# Interface mutations in a nanobody designed against a DUF4354 family protein

The target was a DUF4354 family protein from *Pseudomonas*.

Target sequence: MKNAMALTLAGLLAAPSLGFAAAPDAVMVFARQGDKGSVSVGDKHFRTQAFKVRLVNAAKSEISLKNSCLVAQSAAGQSFRLDTVDEELTADTLKPGASVEGDAIFASEDDAVYGASLVRLSDRCK

Starting nanobody, numbered sequentially: QVQLQESGGGLVQAGGSLRLSCAASGFTYRPFVEGWYRQAPGKEREFVAAIFLSGSPNYADSVKGRFTISRDNAKNTVYLQMNSLKPEDTAVYYCAAIRIKSSGNYKYWGQGTQVTVSS

A model of the two together, with the target as the first chain:
């Protein structure tokens, strides 16, 4: 079996496709919704959803985060781009057992980002 | 450090065209919204145009149909094509990038480029 969708270690029901291209499987991502926001640009508004994010390296070896990025996702599978992140969450590596925590803020052109409930690490950051 | 640098301003006759460029550097990730504002002497800075990460544009009513915003992601550069220019378009044009923090929004500004439209 190959691809199994990996949930965080606290809720694994399926694993993603077999492949270790960039995102480390052993990094646990914990996220809580924070404040909602709205910014006007001309006659349009875009919406923001903050999360308090904690990354934990549960592995016994150091893990590189250099080519990883945070993505927020709704239950319907829509992904949202990171707009702003605290410096603590931009660490290049995590030592075994280490964790970092900070705010991450995601945005959408409509209110869809308010439905974001999951934050994950992605290896597709460009 | 984040830097935005405008270019392409100048003097042009009414009815003419100019293309402004805004080169961005120092971002670790691309802002969700980039755009242009302008300020004429004695007036408040006003919105001109914006482009979202999706590529969707947004324009002030006074420039719709005459101005076009676009972005070259490979060059981290945003363009403002200004056609059918009027003396009322005379202003310093500022490139802007909008970031959002828990305490509110935060704009990065360029130094501005002068556009003067003669009658």
């Amino acid at each position: 079996m190959k691809n199994a969708m990996a949930l965080t270690l606290a809720g694994l029901l399926a694993a993603p496709s077999l492949g270790f291209a960039a995102a480390p499987d052993a990094v646990m991502v914990f996220a809580r919704q924070g404040d909602k926001g709205s910014v006007s640009v001309g006659d349009k508004h875009f919406r923001t959803q903050a999360f308090k994010v904690r990354l934990v390296n549960a592995a016994k070896s150091e893990i590189s985060l250099k080519n990883s990025c945070l993505v927020a996702q709704s239950a319907a599978g829509q992904s949202f781009r990171l707009d702003t992140v605290d410096e603590e969450l931009t660490a290049d590596t995590l030592k075994p057992g280490a964790s970092v925590e900070g705010d991450a803020i995601f945005a959408s052109e409509d209110d869809a980002v308010y439905g974001a409930s999951l934050v994950r690490l992605s290896d597709r950051c460009k | 450090q984040v830097q935005l640098q405008e270019s392409g301003g100048g003097l042009v006759q009414a009815g003419g065209s100019l293309r402004l460029s805004c080169a961005a550097s120092g971002f670790t990730y691309r802002p969700f919204v980039e755009g242009w504002y302008r300020q004429a002497p004695g007036k408040e800075r006003e919105f001109v145009a914006a482009i979202f990460l999706s590529g969707s544009p947004n324009y002030a009513d006074s420039v719709k149909g005459r101005f076009t915003i676009s972005r070259d992601n490979a060059k981290n550069t945003v363009y403002l094509q200004m056609n059918s220019l009027k003396p009322e378009d005379t202003a310093v044009y500022y490139c802007a990038a909008i970031r959002i923090k828990s305490s509110g929004n935060y704009k990065y500004w360029g130094q501005g480029t002068q556009v003067t439209v003669s009658s």

All structures and changes in binding were computational predictions, and none was measured experimentally.

## 1. P57W/I100L/N105H

The predicted effect of P57W/I100L/N105H was stronger binding, and this candidate became the current lead. In CDR3, Leu100 kept isoleucine's backbone hydrogen bonds and its packing against target Val39, Thr48 and Ile105, while adding packing against Asp83. Binder position 105 still lay on target Val39, and position 57 still grazed target Lys44. Leucine may have fitted its largely nonpolar site better, although its contribution was not isolated.

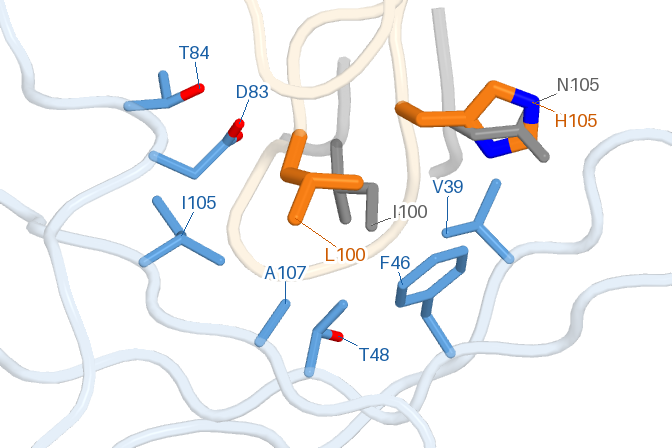
I100L and N105H near target Val39, Thr48, Asp83 and Ile105, with old side chains gray, new ones orange and target residues blue. These views use one predicted model apiece and draw its polar contacts as dashes; the description keeps to bonds found in a majority of the models.

## 2. N58D/S102A

The computed effect of N58D/S102A on binding was favorable, and both mutations were carried forward. In CDR2, Asp58 hydrogen-bonded to the backbone of target Asp43 instead of Val41, bringing like charges together. Binder Ala102 rested against target Asp103, which serine had only brushed in the previous lead. This closer packing may have outweighed the repulsion.

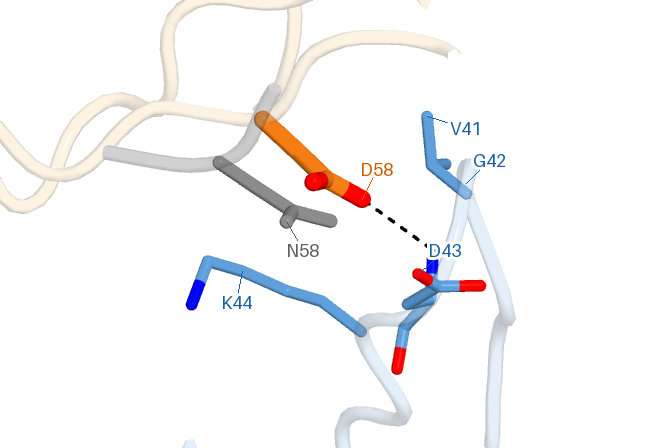
N58D beside target Val41, Asp43 and Lys44.

## 3. F32W/V33I

The F32W/V33I variant was predicted to be a weaker binder than the current lead and was set aside. In CDR1, Trp32 gained a backbone hydrogen bond to target Asp83 but lost Val39, while binder Ile33 reached target Phe46 as well as Val41. Binder Leu53 drew away from target Asp83. The added bulk may have disturbed how the loops sat.

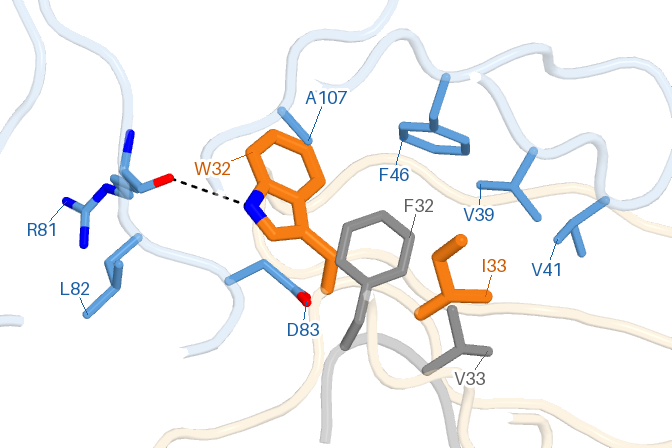
F32W and V33I with target Val39, Val41, Phe46 and Asp83.

## 4. V33A/D58N

The modelled affinity conferred by V33A/D58N exceeded that of the current lead, which this candidate replaced. The binder's restored Asn58 hydrogen-bonded to target Asp43 and the Val41 backbone, whereas binder Ala33 retained only marginal contact with that valine. Placing a neutral amide beside the target's aspartate plausibly relieved repulsion, though the smaller residue at 33 may also have helped.

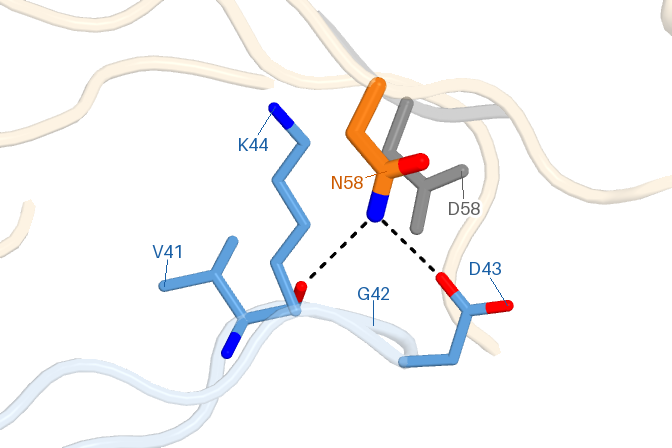
D58N beside target Val41, Asp43 and Lys44.

## 5. L53S/S103G/Y106T

For L53S/S103G/Y106T, predicted binding was stronger than that of the current lead, and all three mutations were retained. Binder Leu53 had lain against target Asp83; serine instead hydrogen-bonded to both Arg81 and Asp83. Binder Gly103 gave up a hydrogen bond to target Asp35, and position 106 had no persistent contact before or after. A small hydroxyl probably suited the charged patch better than a hydrocarbon, but the gain belonged to the combination.

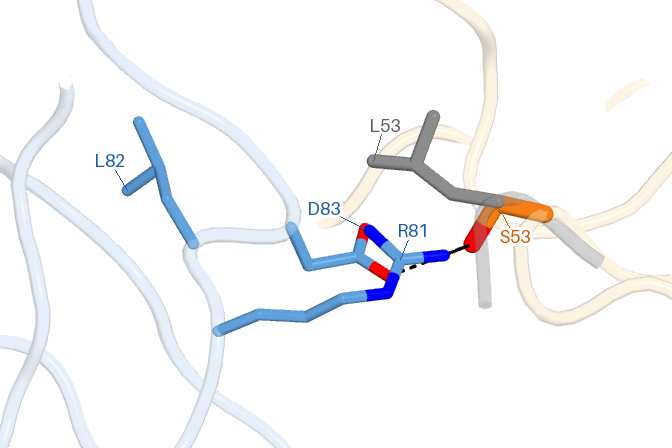
L53S with target Arg81, Leu82 and Asp83.

## 6. F32N/S53A/H105W

Following F32N/S53A/H105W, the nanobody was expected to bind far more weakly, and the lead stood. The complex could not be modelled reliably, leaving the new contacts unknown. Possible causes included losing the binder's Phe32 ring, which had covered target Val39, Phe46 and Asp83, and losing its Ser53 hydroxyl.

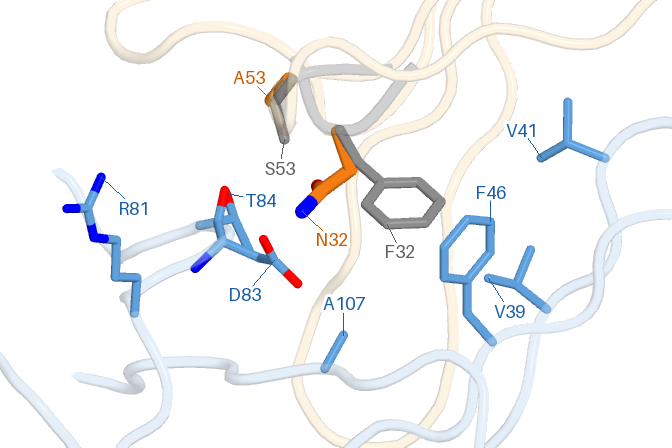
F32N and S53A with target Val39, Phe46, Arg81 and Asp83.

## 7. S53N/N58D

S53N/N58D left predicted binding neither stronger nor weaker and was not adopted. Binder Asn53 hydrogen-bonded to target Asp83 but no longer to Arg81. Binder Asp58 again bonded to the backbone of target Asp43, close to its negative charge. The contacts did not explain why these apparent costs were tolerated.

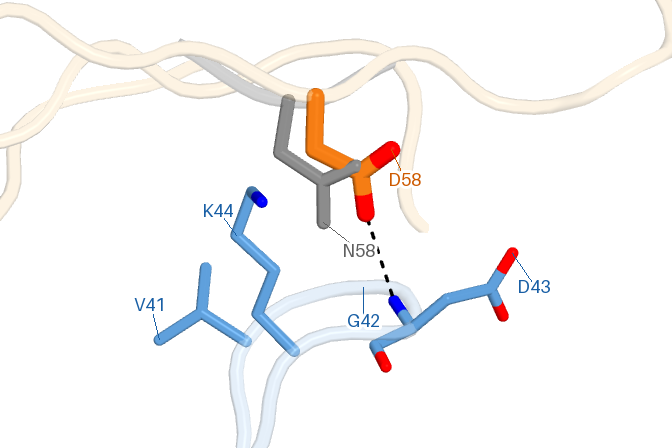
N58D against the target segment from Val41 to Lys44.

## 8. R30K/I98L

The modelled effect of R30K/I98L on binding was detrimental, so neither mutation was kept. Binder Lys30 lacked arginine's light contact with target Asp83. Binder Leu98 still met target Val39, but binder Phe32 no longer did, suggesting that altered branching at 98 may have unsettled neighboring packing.

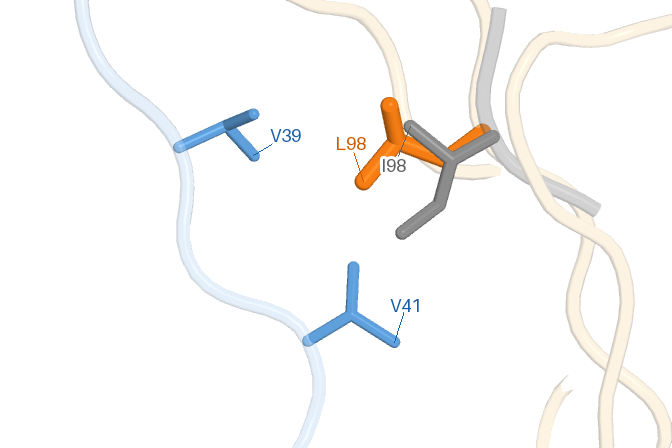
I98L beside target Val39 and Val41.

## 9. G103S/H105Y

The G103S/H105Y variant was comparable in predicted binding to the current lead, which stayed in place. Binder Ser103 recovered its hydrogen bond to target Asp35, and binder Tyr105 lay on target Val39 as histidine had. The extra bond brought no evident benefit, perhaps because it merely replaced bonds to water.

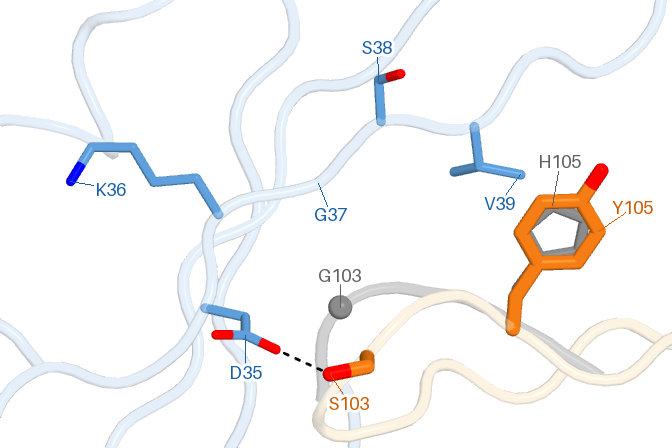
G103S and H105Y along the target strand from Asp35 to Val39.

## 10. F32K/W57R/I98M

The computed affinity of F32K/W57R/I98M fell far below that of the current lead, and the candidate was discarded. No dependable binding geometry emerged. Replacing binder Phe32 with lysine would put a charge by the nonpolar target residues Val39 and Phe46, a plausible penalty. Changes to binder Ile98, also on that valine, and peripheral Trp57 may have contributed.

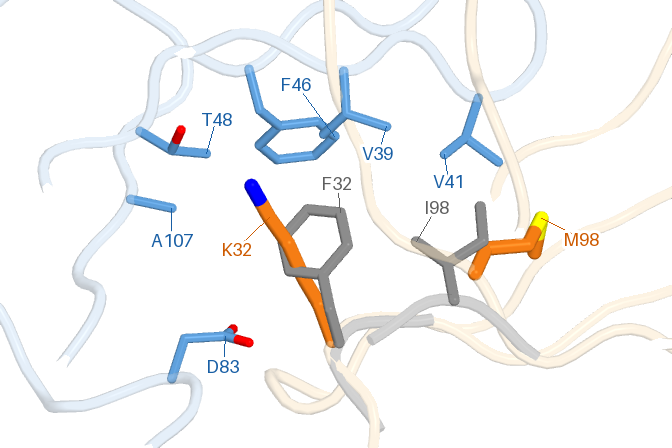
F32K and I98M laid onto the earlier design's pose, with target Val39, Val41, Phe46 and Asp83.

## 11. F32Y/G103Q

In the case of F32Y/G103Q, modelled binding was much weaker, and the lead was unchanged. Binder Tyr32 kept phenylalanine's partners and added target Ala107, while binder Gln103 hydrogen-bonded to target Asp35. These contacts did not account for the loss. Burying the tyrosine hydroxyl may have been costly, although glutamine's bulk could not be excluded.

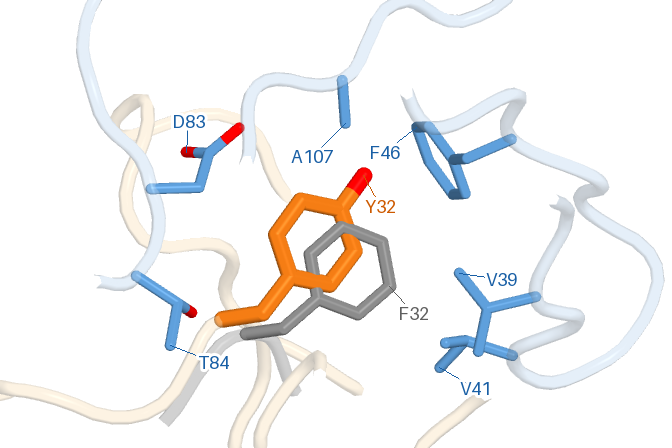
F32Y among target Val39, Phe46, Asp83 and Ala107.

## 12. Y29S/E34V/K101R

After Y29S/E34V/K101R, the nanobody was predicted to bind about as strongly as before, and the mutations were not retained. Binder Ser29 lost tyrosine's contact with target Val85, binder position 34 remained unengaged, and binder Arg101 skimmed target Ile105 as lysine had. The tyrosine's packing therefore appeared dispensable.

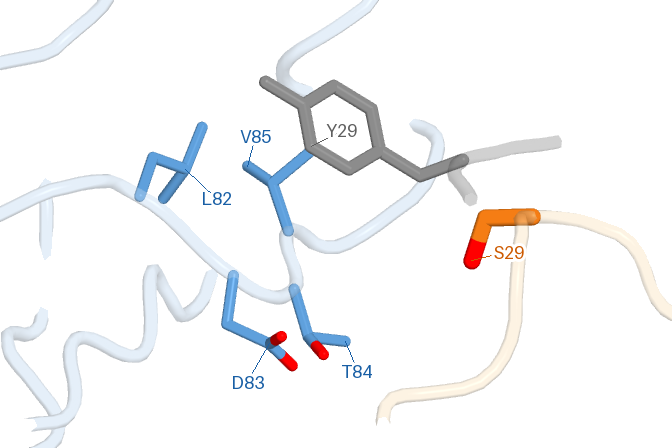
Y29S near target Thr84 and Val85.

## 13. S54E/A102H/H105L

The expected effect of S54E/A102H/H105L was weaker binding, so the lead was kept. Binder His102 gained packing and a hydrogen bond with target Asp103, and binder Leu105 maintained contact with target Val39. However, binder Glu54 brought a carboxylate near target Glu109, where serine had been neutral, and repulsion may have outweighed the gains.

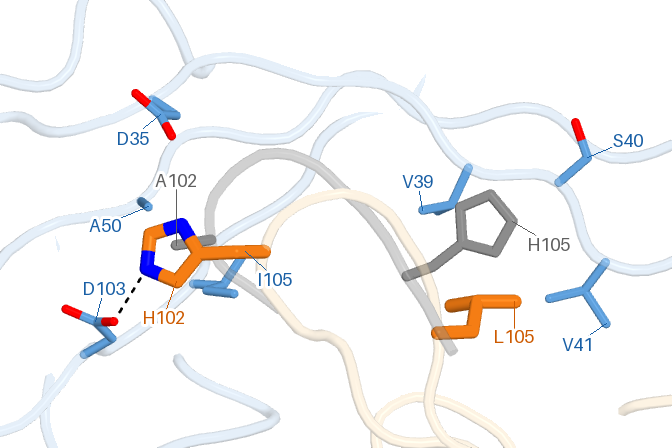
A102H and H105L with target Val39, Asp103 and Ile105.

## 14. T28R/L100Q

The predicted effect of T28R/L100Q on binding was strongly detrimental, and the pair was dropped. Binder Arg28 reached target Thr90. Binder Gln100 stayed against target Thr48 and Ile105, exchanging Asp83 for Val39 and Thr84. An amide in these largely nonpolar surroundings probably paid a desolvation penalty, though the mutations were not tested separately.

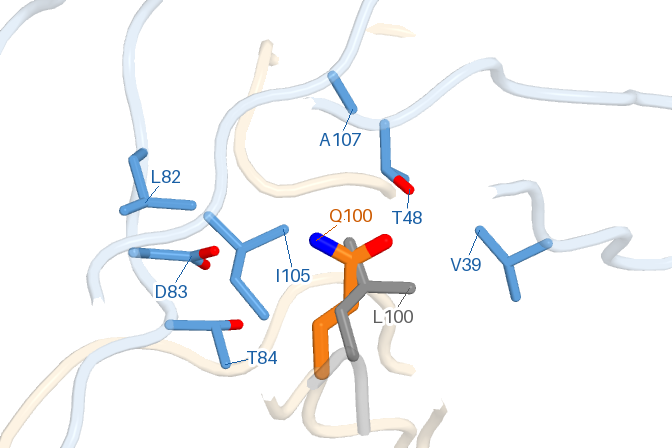
L100Q among target Val39, Thr48, Thr84 and Ile105.

## 15. Y29P/A102I

The Y29P/A102I variant was modelled as a weaker binder than the current lead and was not carried forward. Binder Pro29 preserved contact with target Val85, while binder Ile102 pressed against target Asp35, Asp103 and Ile105, which alanine had only grazed. Proline may have constrained CDR1, or isoleucine may have shielded the aspartates from water.

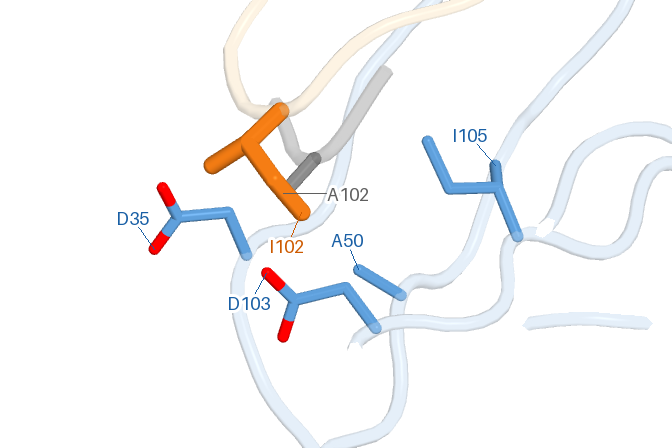
A102I with target Asp35, Asp103 and Ile105.

## 16. N58F/H105A

The predicted affinity of N58F/H105A trailed that of the current lead, which was retained. Binder Phe58 lay against target Asp43 and Lys44 without asparagine's hydrogen bonds, and binder Phe52 lost contact with that lysine. Binder Ala105 still reached target Val39. Losing polar pairing with the target loop was a plausible cause.

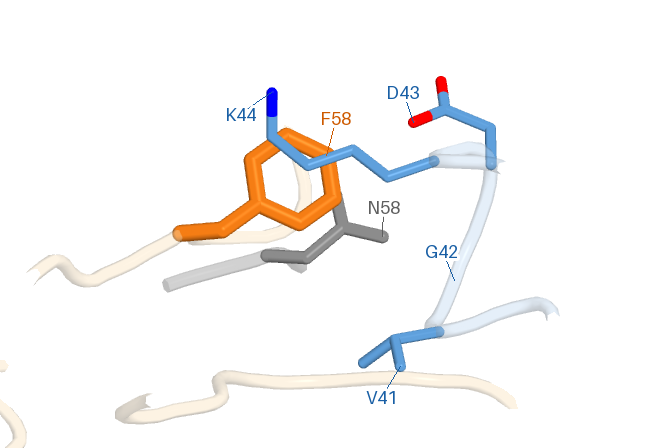
N58F beside target Val41, Asp43 and Lys44.

## The resulting design and what the predictions favored

Candidate 5 was the best overall, with far stronger predicted binding than the starting nanobody and a confidently modelled interface. It carried V33A/L53S/P57W/I100L/S102A/S103G/N105H/Y106T.

Final sequence: QVQLQESGGGLVQAGGSLRLSCAASGFTYRPFAEGWYRQAPGKEREFVAAIFSSGSWNYADSVKGRFTISRDNAKNTVYLQMNSLKPEDTAVYYCAAIRLKAGGHTKYWGQGTQVTVSS

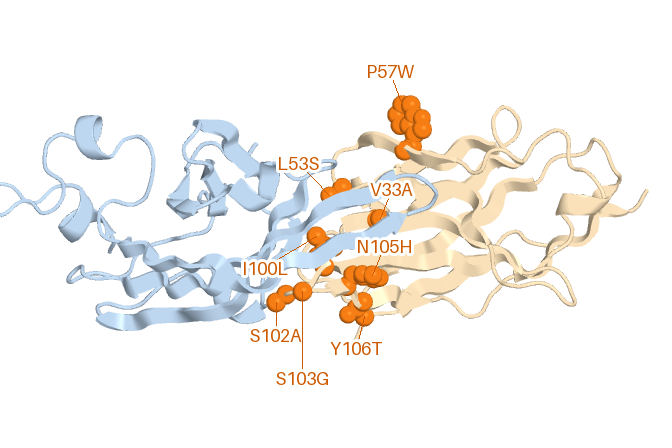
The final complex, with the target pale blue, the binder pale orange and side chains that differ from the start as orange spheres.

Because mutations always came in groups, preferences at individual positions remained inferences. The predictions favored a nonpolar center: binder Phe32, Phe47, Phe52 and Ile98 over the target surface formed by Val39, Val41 and Phe46, with binder Leu100 against target Thr48 and Ile105. Around it they favored neutral hydrogen-bonding side chains, namely binder Ser53 at target Arg81 and Asp83, and binder Asn58 at target Val41 and Asp43, although Asn53 with Asp58 was tolerated. Alanine suited binder positions 33 and 102, while 105 accepted histidine or tyrosine over target Val39.

The predictions argued most strongly against replacing binder Phe32, even with tyrosine, or making position 100 polar. They also disfavored candidates with bulk at binder positions 33 or 102, an aromatic ring at 58, leucine at 98, or an acid at 54 facing target Glu109.